# Substitutions in a minibinder against a C_GCAxxG_C_C family protein

The target was a C_GCAxxG_C_C family protein from Spirochaetota.

Target sequence: MTRAEKAVALHNGGSSCSQAVFTVFADDFGLDEGLAHKLSTGLGGGIGRLGLSCGALTGGVLALSLAFGSATGADQDAKMKTYEVVSKFMADMEAKYGTTQCRVLLEGADLWTEAGRTEVKAKGLGEKVCNRMVAEAVDYVERATAQGAQGKTNG

Starting binder: MIEELLRRARRLRRRLARAAEELIRVERAYRRTGDPELAREIERIREEIRRVDAMLDEVEAQLYANGVTDF

Here is the predicted structure of the unmutated complex.
Amino acid sequence: MTRAEKAVALHNGGSSCSQAVFTVFADDFGLDEGLAHKLSTGLGGGIGRLGLSCGALTGGVLALSLAFGSATGADQDAKMKTYEVVSKFMADMEAKYGTTQCRVLLEGADLWTEAGRTEVKAKGLGEKVCNRMVAEAVDYVERATAQGAQGKTNG
Amino acid sequence: MIEELLRRARRLRRRLARAAEELIRVERAYRRTGDPELAREIERIREEIRRVDAMLDEVEAQLYANGVTDF
Repeated sequence: MTRAEKAVALHNGGSSCSQAVFTVFADDFGLDEGLAHKLSTGLGGGIGRLGLSCGALTGGVLALSLAFGSATGADQDAKMKTYEVVSKFMADMEAKYGTTQCRVLLEGADLWTEAGRTEVKAKGLGEKVCNRMVAEAVDYVERATAQGAQGKTNG
Repeated sequence: MIEELLRRARRLRRRLARAAEELIRVERAYRRTGDPELAREIERIREEIRRVDAMLDEVEAQLYANGVTDF
């Protein structure tokens, strides 16, 4: 199974988009999978079902932060590199999908309400939209971290 | 052909996103005011979303028929 396929399976099994994307990178960085899953919980539903930033993308932001992030406030280079990688990630996703906002991707459905959740299910948007975003975010992070690992090795 | 379909899918996604954004704004205003004109606006926007969805489904089906599965 590819990493993206594992993430989609997690999402179909009840994990939020953010949990699905972030958790499949945990082992690569020595982070406990259960802890990764807990840490990414609140980012689901576009941050607590508010329909803000897509959970697949915020899960990807966490994975990129784990790969490139600064461990201390003194490491400004790692912080700025992470901002650069994350901002490019978000810009690329917006260009491809027209938006990075969960509620907009879900055609205006309000996940906070039962009616909104029923609408998403009836339209099949979890499979059509959210699984696609999960797979896309995982593939993007894999490419970005593979290049980052090569740069670290040479740098 | 495939390039044109990909460009069309991206244009339709942007159009869909714009309509959804407007729906969110108008629904919020309707919730605040109860203005029946905003209820009619909501229905017009939902109709636009359905039309764009149908067009996007057709473009995506053509992409699948041409062996493109990641778009």

All structures here were generated by a model, and all effects on binding were predicted from them rather than measured.

## Contacts along both helices

Round 1 combined R14N and I49A. Binder Arg14, in helix 1, had grazed target Gly98, while Ile49, in helix 2, had rested against target Glu107. Predicted binding was far weaker, and the starting design remained the incumbent. The variant could not be placed reliably. Shortening Ile49 may have removed useful packing, though Asn14 could also have destabilized its helix.

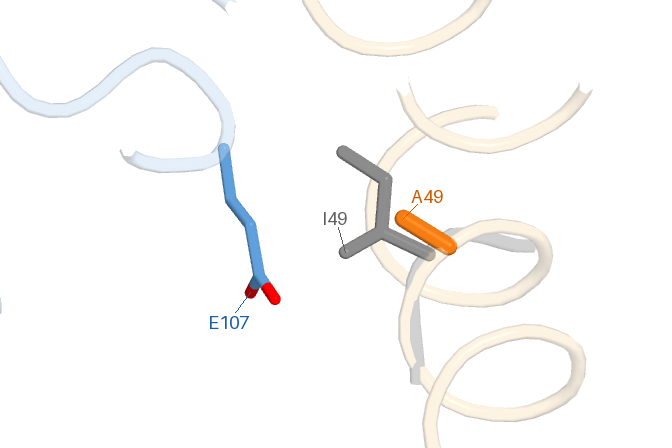
I49A beside target Glu107, laid onto the earlier pose, with the old side chain gray, the new one orange and target residues blue. Throughout, dashed lines are the polar contacts of just the one model drawn; the discussion ignores those that don't recur across predictions.

Round 2 made R10W and A17L in helix 1, where Arg10 had brushed target Ala95 and Lys96, and Ala17 had sat against target Gly98 and Thr99. The pair was computed to be strongly unfavorable. Trp10 made no lasting contact, while Leu17 kept alanine's partners and reached target Val104. Binder Phe71 gained a backbone hydrogen bond to target Arg132, but binder Arg13 lost its hold on target Lys96 and Tyr97. The extra bulk may have nudged the helix out of position.

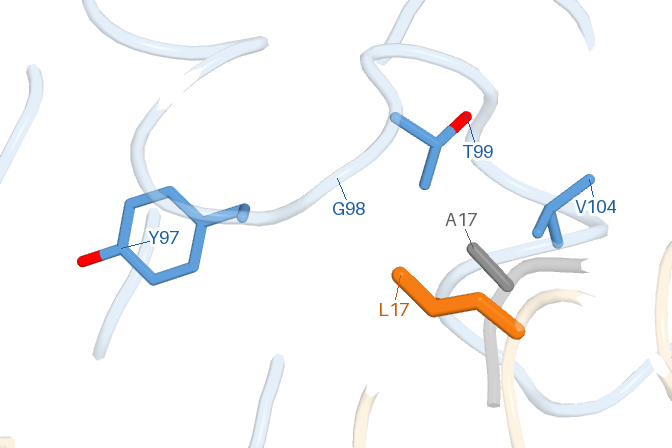
A17L with target Tyr97, Gly98, Thr99 and Val104.

Round 3 paired R10D, at that lightly touching position, with L16H, where the binder's leucine had lain against target Glu107. Together they were predicted to impair binding severely. No dependable pose emerged. Histidine may be a poor substitute for an aliphatic chain here, but its effect could not be separated from the charge reversal at position 10.

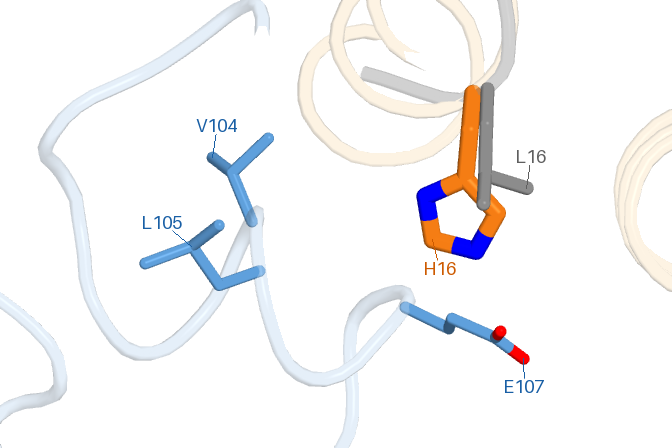
L16H on the earlier pose, with target Val104, Leu105 and Glu107.

## The C-terminal end

Round 4 introduced Y64R and F71G. Binder Tyr64, in helix 2, had no stable target contact, and the terminal Phe71 only skimmed target Lys96 and Arg132. Predicted binding was essentially unchanged, so the incumbent stayed. Neither new residue engaged the target, suggesting that these aromatic rings had contributed little.

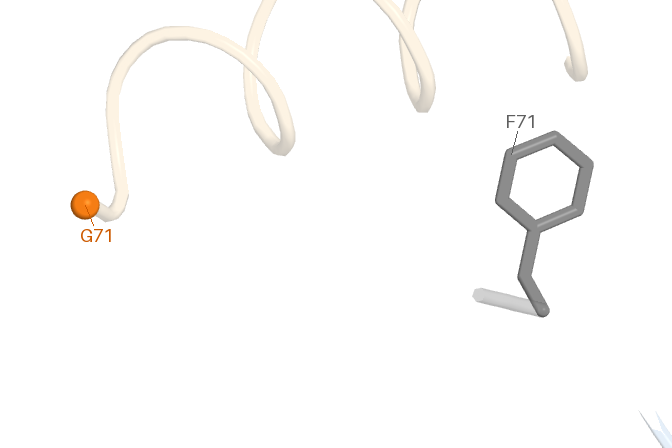
F71G, with the old binder laid onto the new pose and no target residue near enough to draw.

## Helix 1 against target residues 96 to 108

Round 5 tested R13A and R14P. Binder Arg13 had hydrogen-bonded to the backbone of target Lys96 and leaned on Tyr97, despite the nearby positive charge of target Arg132. Binder Arg14 had just reached target Gly98. The computed effect was highly unfavorable, and the model found no convincing complex. Alanine cannot supply arginine's side-chain hydrogen bond, and proline tends to break helices, so either could have been responsible.

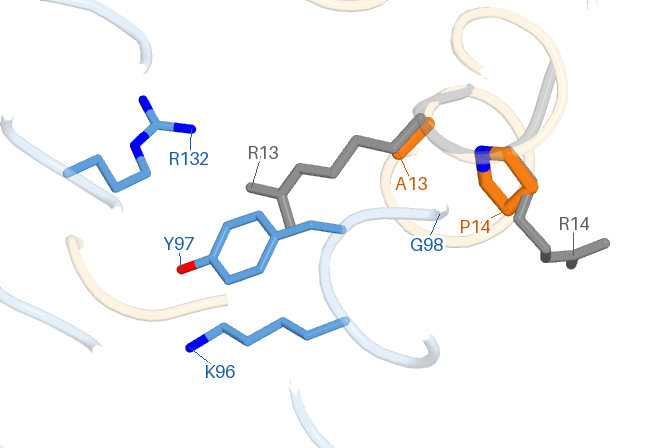
R13A and R14P on the earlier pose, with target Lys96, Tyr97, Gly98 and Arg132.

In round 6, I24D accompanied V52L. Binder Ile24 had nestled against target Arg103, Val104 and Gly108, whereas Val52, in helix 2, had no consistent target contact. Predicted binding became much weaker. The pose was too uncertain to read. Aspartate probably suited the partly nonpolar patch poorly, although Leu52 might also have disturbed the binder's own packing.

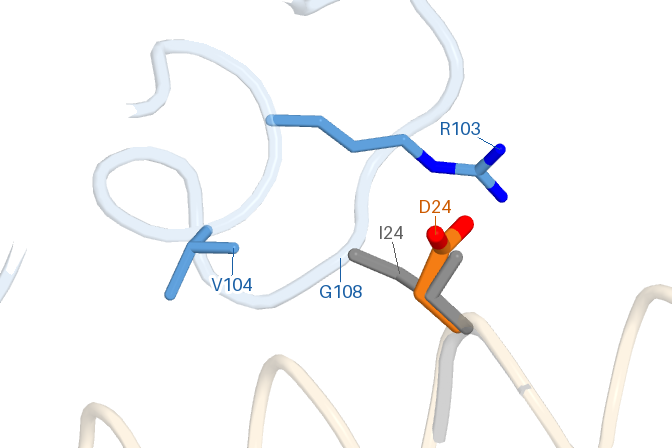
I24D on the earlier pose, with target Arg103, Val104 and Gly108.

## Around target Glu107

Round 7 brought in L16K and D53R. Binder Leu16 had packed against target Glu107, and Asp53, in helix 2, had placed its negative charge near the same glutamate. The substitutions were predicted to improve binding, and the variant became the incumbent. Lys16 and Arg53 each packed against Glu107 and formed a salt bridge with it. Arg53 also touched target Lys123, despite their like charges. Elsewhere, binder Arg18 hydrogen-bonded to the backbone of target Gly98, and binder Phe71 settled against target Arg132. Long, basic side chains likely suited this site by adding attraction while preserving packing, though neither substitution was tested alone.

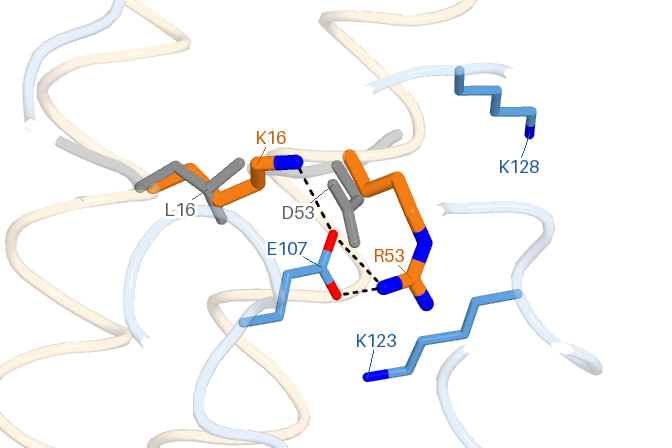
D53R and L16K with target Glu107, Lys123 and Lys128.

Round 8 added A9L in helix 1 and R50D in helix 2, where neither original residue had a persistent target contact. Predicted binding was stronger, and this variant took over as incumbent, carrying both round 7 substitutions. Leu9 still made no contact, and Asp50 lay near the like charge of target Glu107. Target Arg132 exchanged its salt bridge with binder Glu60 for a hydrogen bond with binder Tyr64. These contacts did not readily explain the gain.

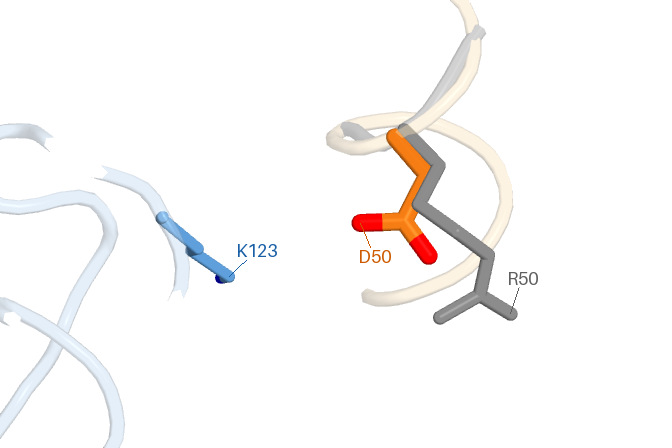
R50D with target Lys123.

## The middle of helix 1 and the periphery

Round 9 combined A17L with I24E. Binder Ala17 had faced target Gly98 and Thr99, and Ile24 had covered target Arg103, Val104 and Gly108. The combination was predicted to impair binding greatly. It yielded no trustworthy pose. Crowding at position 17 and an acid on the nonpolar patch were both plausible causes, consistent with rounds 2 and 6.

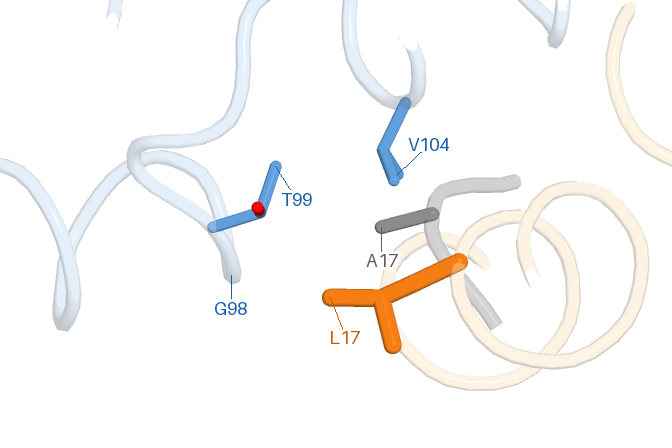
A17L with target Gly98, Thr99 and Val104.

Round 10 made E27S and Y64E. Binder Glu27 had formed a salt bridge with target Arg103, and Tyr64 a hydrogen bond with target Arg132. Computed binding hardly moved, and the incumbent was kept. Neither replacement maintained a contact. The lost interactions were probably exposed ones, for which water competes well.

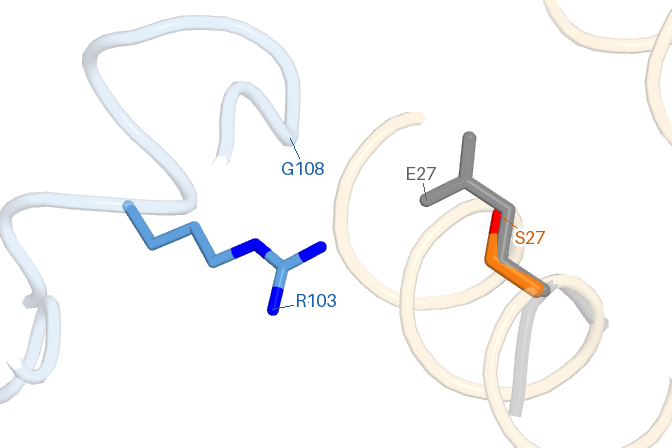
E27S with target Arg103 and Gly108.

Round 11 applied A20E and E21D. Binder Ala20 had fitted against target Val104 and Glu107, with binder Glu21 also touching Val104. This pair was computed to be very unfavorable. No binding arrangement was credible. Glu20 would have brought bulk and negative charge toward Glu107, while the shorter Asp21 might have lost its reach to Val104.

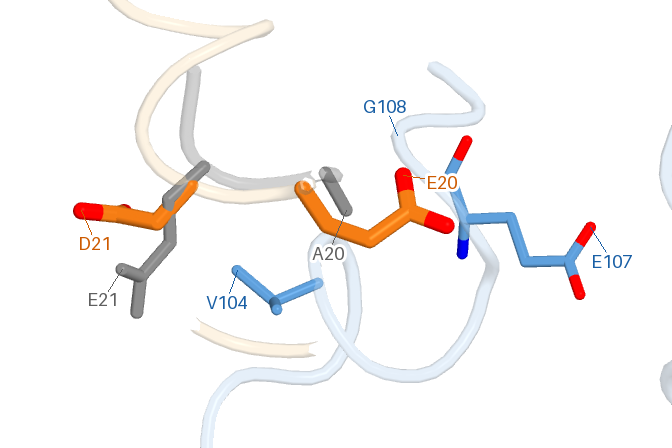
A20E and E21D with target Val104, Glu107 and Gly108.

Round 12 joined R10D to K16V. Binder Arg10 had lightly touched target Ala95 and Lys96, and Lys16 had provided packing and a salt bridge to target Glu107. Predicted binding was far weaker. Val16 kept the packing but lost the bridge, and Asp10 only grazed Lys96. Binder Arg13 lost its hydrogen bond to Lys96, and binder Ala17 and Ile24 slipped off target Thr99 and Gly108, respectively. New contacts, from binder Arg14 to the target Ala95 backbone and binder Leu23 to Gly108, suggested that helix 1 had shifted. The missing salt bridge may have contributed, but R10D had also featured in round 3.

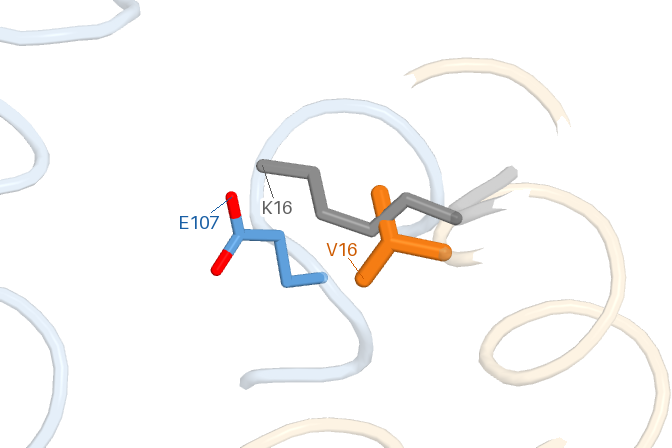
K16V with target Glu107.

Round 13 tried A20Q and I24W, where the binder's alanine had met target Val104 and Glu107, and its isoleucine target Arg103, Val104 and Gly108. They were predicted to impair binding substantially. Gln20 kept alanine's partners, but Trp24 touched only Arg103, whose salt bridge moved from binder Glu27 to Glu21. In helix 2, Arg46 lost its bridge to target Glu119, and Ile49 left target Glu107. The larger side chains may have wedged the surfaces apart.

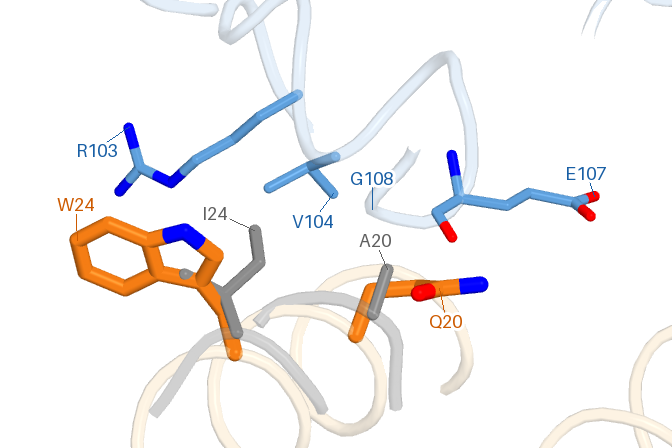
A20Q and I24W with target Arg103, Val104, Glu107 and Gly108.

Round 14 made A29E in helix 1 and E37A in helix 2, both at positions without a steady target partner. The computed effect was about neutral, leaving the incumbent in place. The new residues also stayed clear of the target, which probably explained the tolerance.

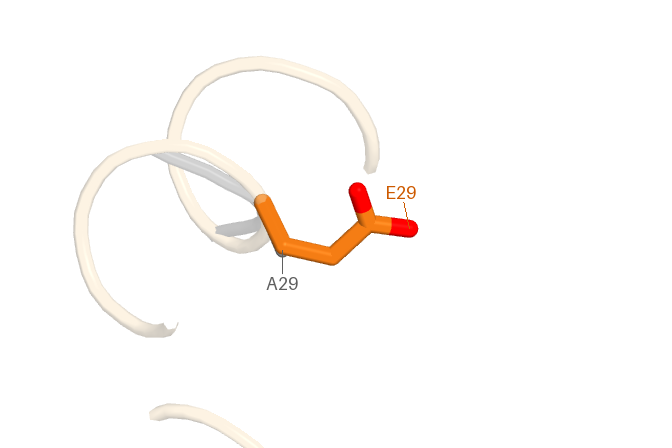
A29E, with no target residue near enough to draw.

Round 15 tested A17N and A20R. Binder Ala17 had lain against target Gly98 and Thr99, and Ala20 against target Val104 and Glu107. Predicted binding weakened sharply, and the complex could not be modelled with confidence. Although arginine complements Glu107 in charge, limited room at these positions would account for this result and the earlier ones there.

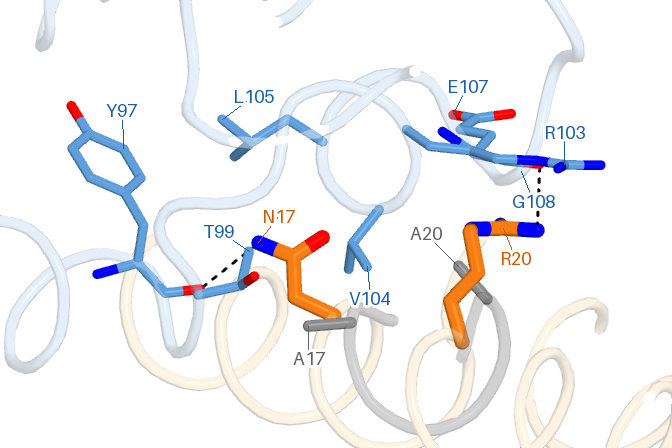
A17N and A20R on the earlier pose, with target residues including Thr99, Val104 and Glu107.

## The target's Lys96 and Glu107 loop contacts

Round 16 combined R13V and I49K. Binder Arg13 had engaged the target Lys96 backbone and Tyr97, and binder Ile49 had packed against target Glu107. The result was computed to be markedly unfavorable. Val13 retained only the Tyr97 contact. Lys49 kept the packing, hydrogen-bonded to the Glu107 backbone and formed a salt bridge with target Glu119, but approached the positive target Lys123. Meanwhile, binder Arg46 lost its Glu119 bridge, and binder Arg53 its packing on Glu107. Lys49 seemingly displaced existing interactions, and the loss of Arg13's hydrogen bond may have added to the cost.

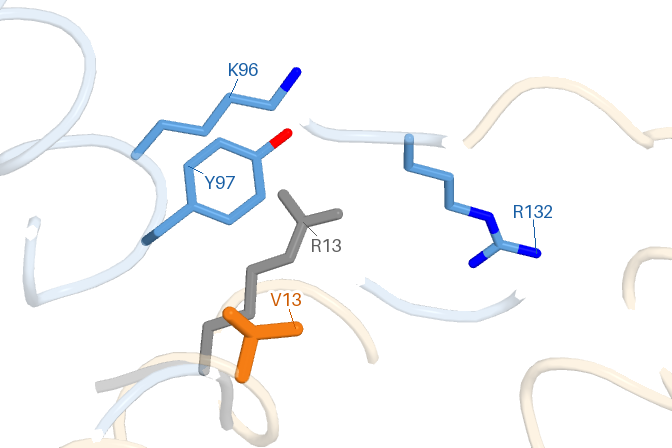
R13V with target Lys96, Tyr97 and Arg132.

## What the predictions favor

The best design came from round 8 and carried A9L, L16K, R50D and D53R. Its interface was modelled with confidence, and its predicted binding was far stronger than that of the start.

Final binder: MIEELLRRLRRLRRRKARAAEELIRVERAYRRTGDPELAREIERIREEIDRVRAMLDEVEAQLYANGVTDF

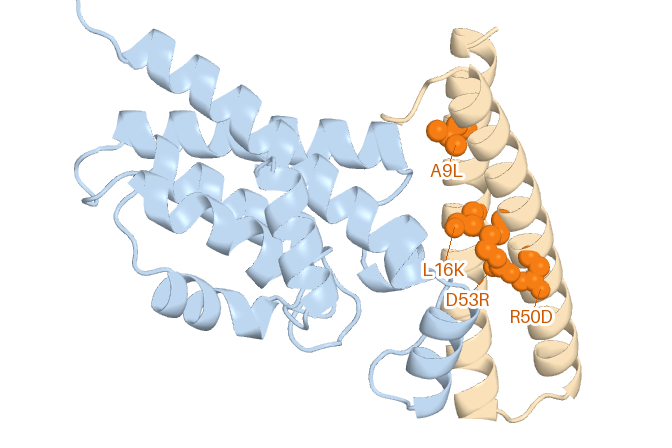
The final complex, with the target pale blue, the binder pale orange and side chains that differ from the start as orange spheres.

Because substitutions came in pairs, preferences at single positions remain inferences. The predictions favor long, basic side chains at binder positions 16 and 53 around target Glu107, with isoleucine at 49 alongside. On helix 1, they favor arginine at 13 to reach the target Lys96 backbone, small alanines at 17 and 20 against target Gly98, Thr99 and Val104, and isoleucine at 24 over target Arg103, Val104 and Gly108. Leu9 and Asp50 were favorable together for unclear reasons, while binder positions 27, 29, 37, 64 and 71 tolerated the changes tried.

The predictions argue against added bulk at 17 or 20, acids or tryptophan at 24, short side chains at 13, and proline within helix 1. Replacing binder Arg10 or Arg14 also warrants caution, since every variant that did so had much weaker predicted binding.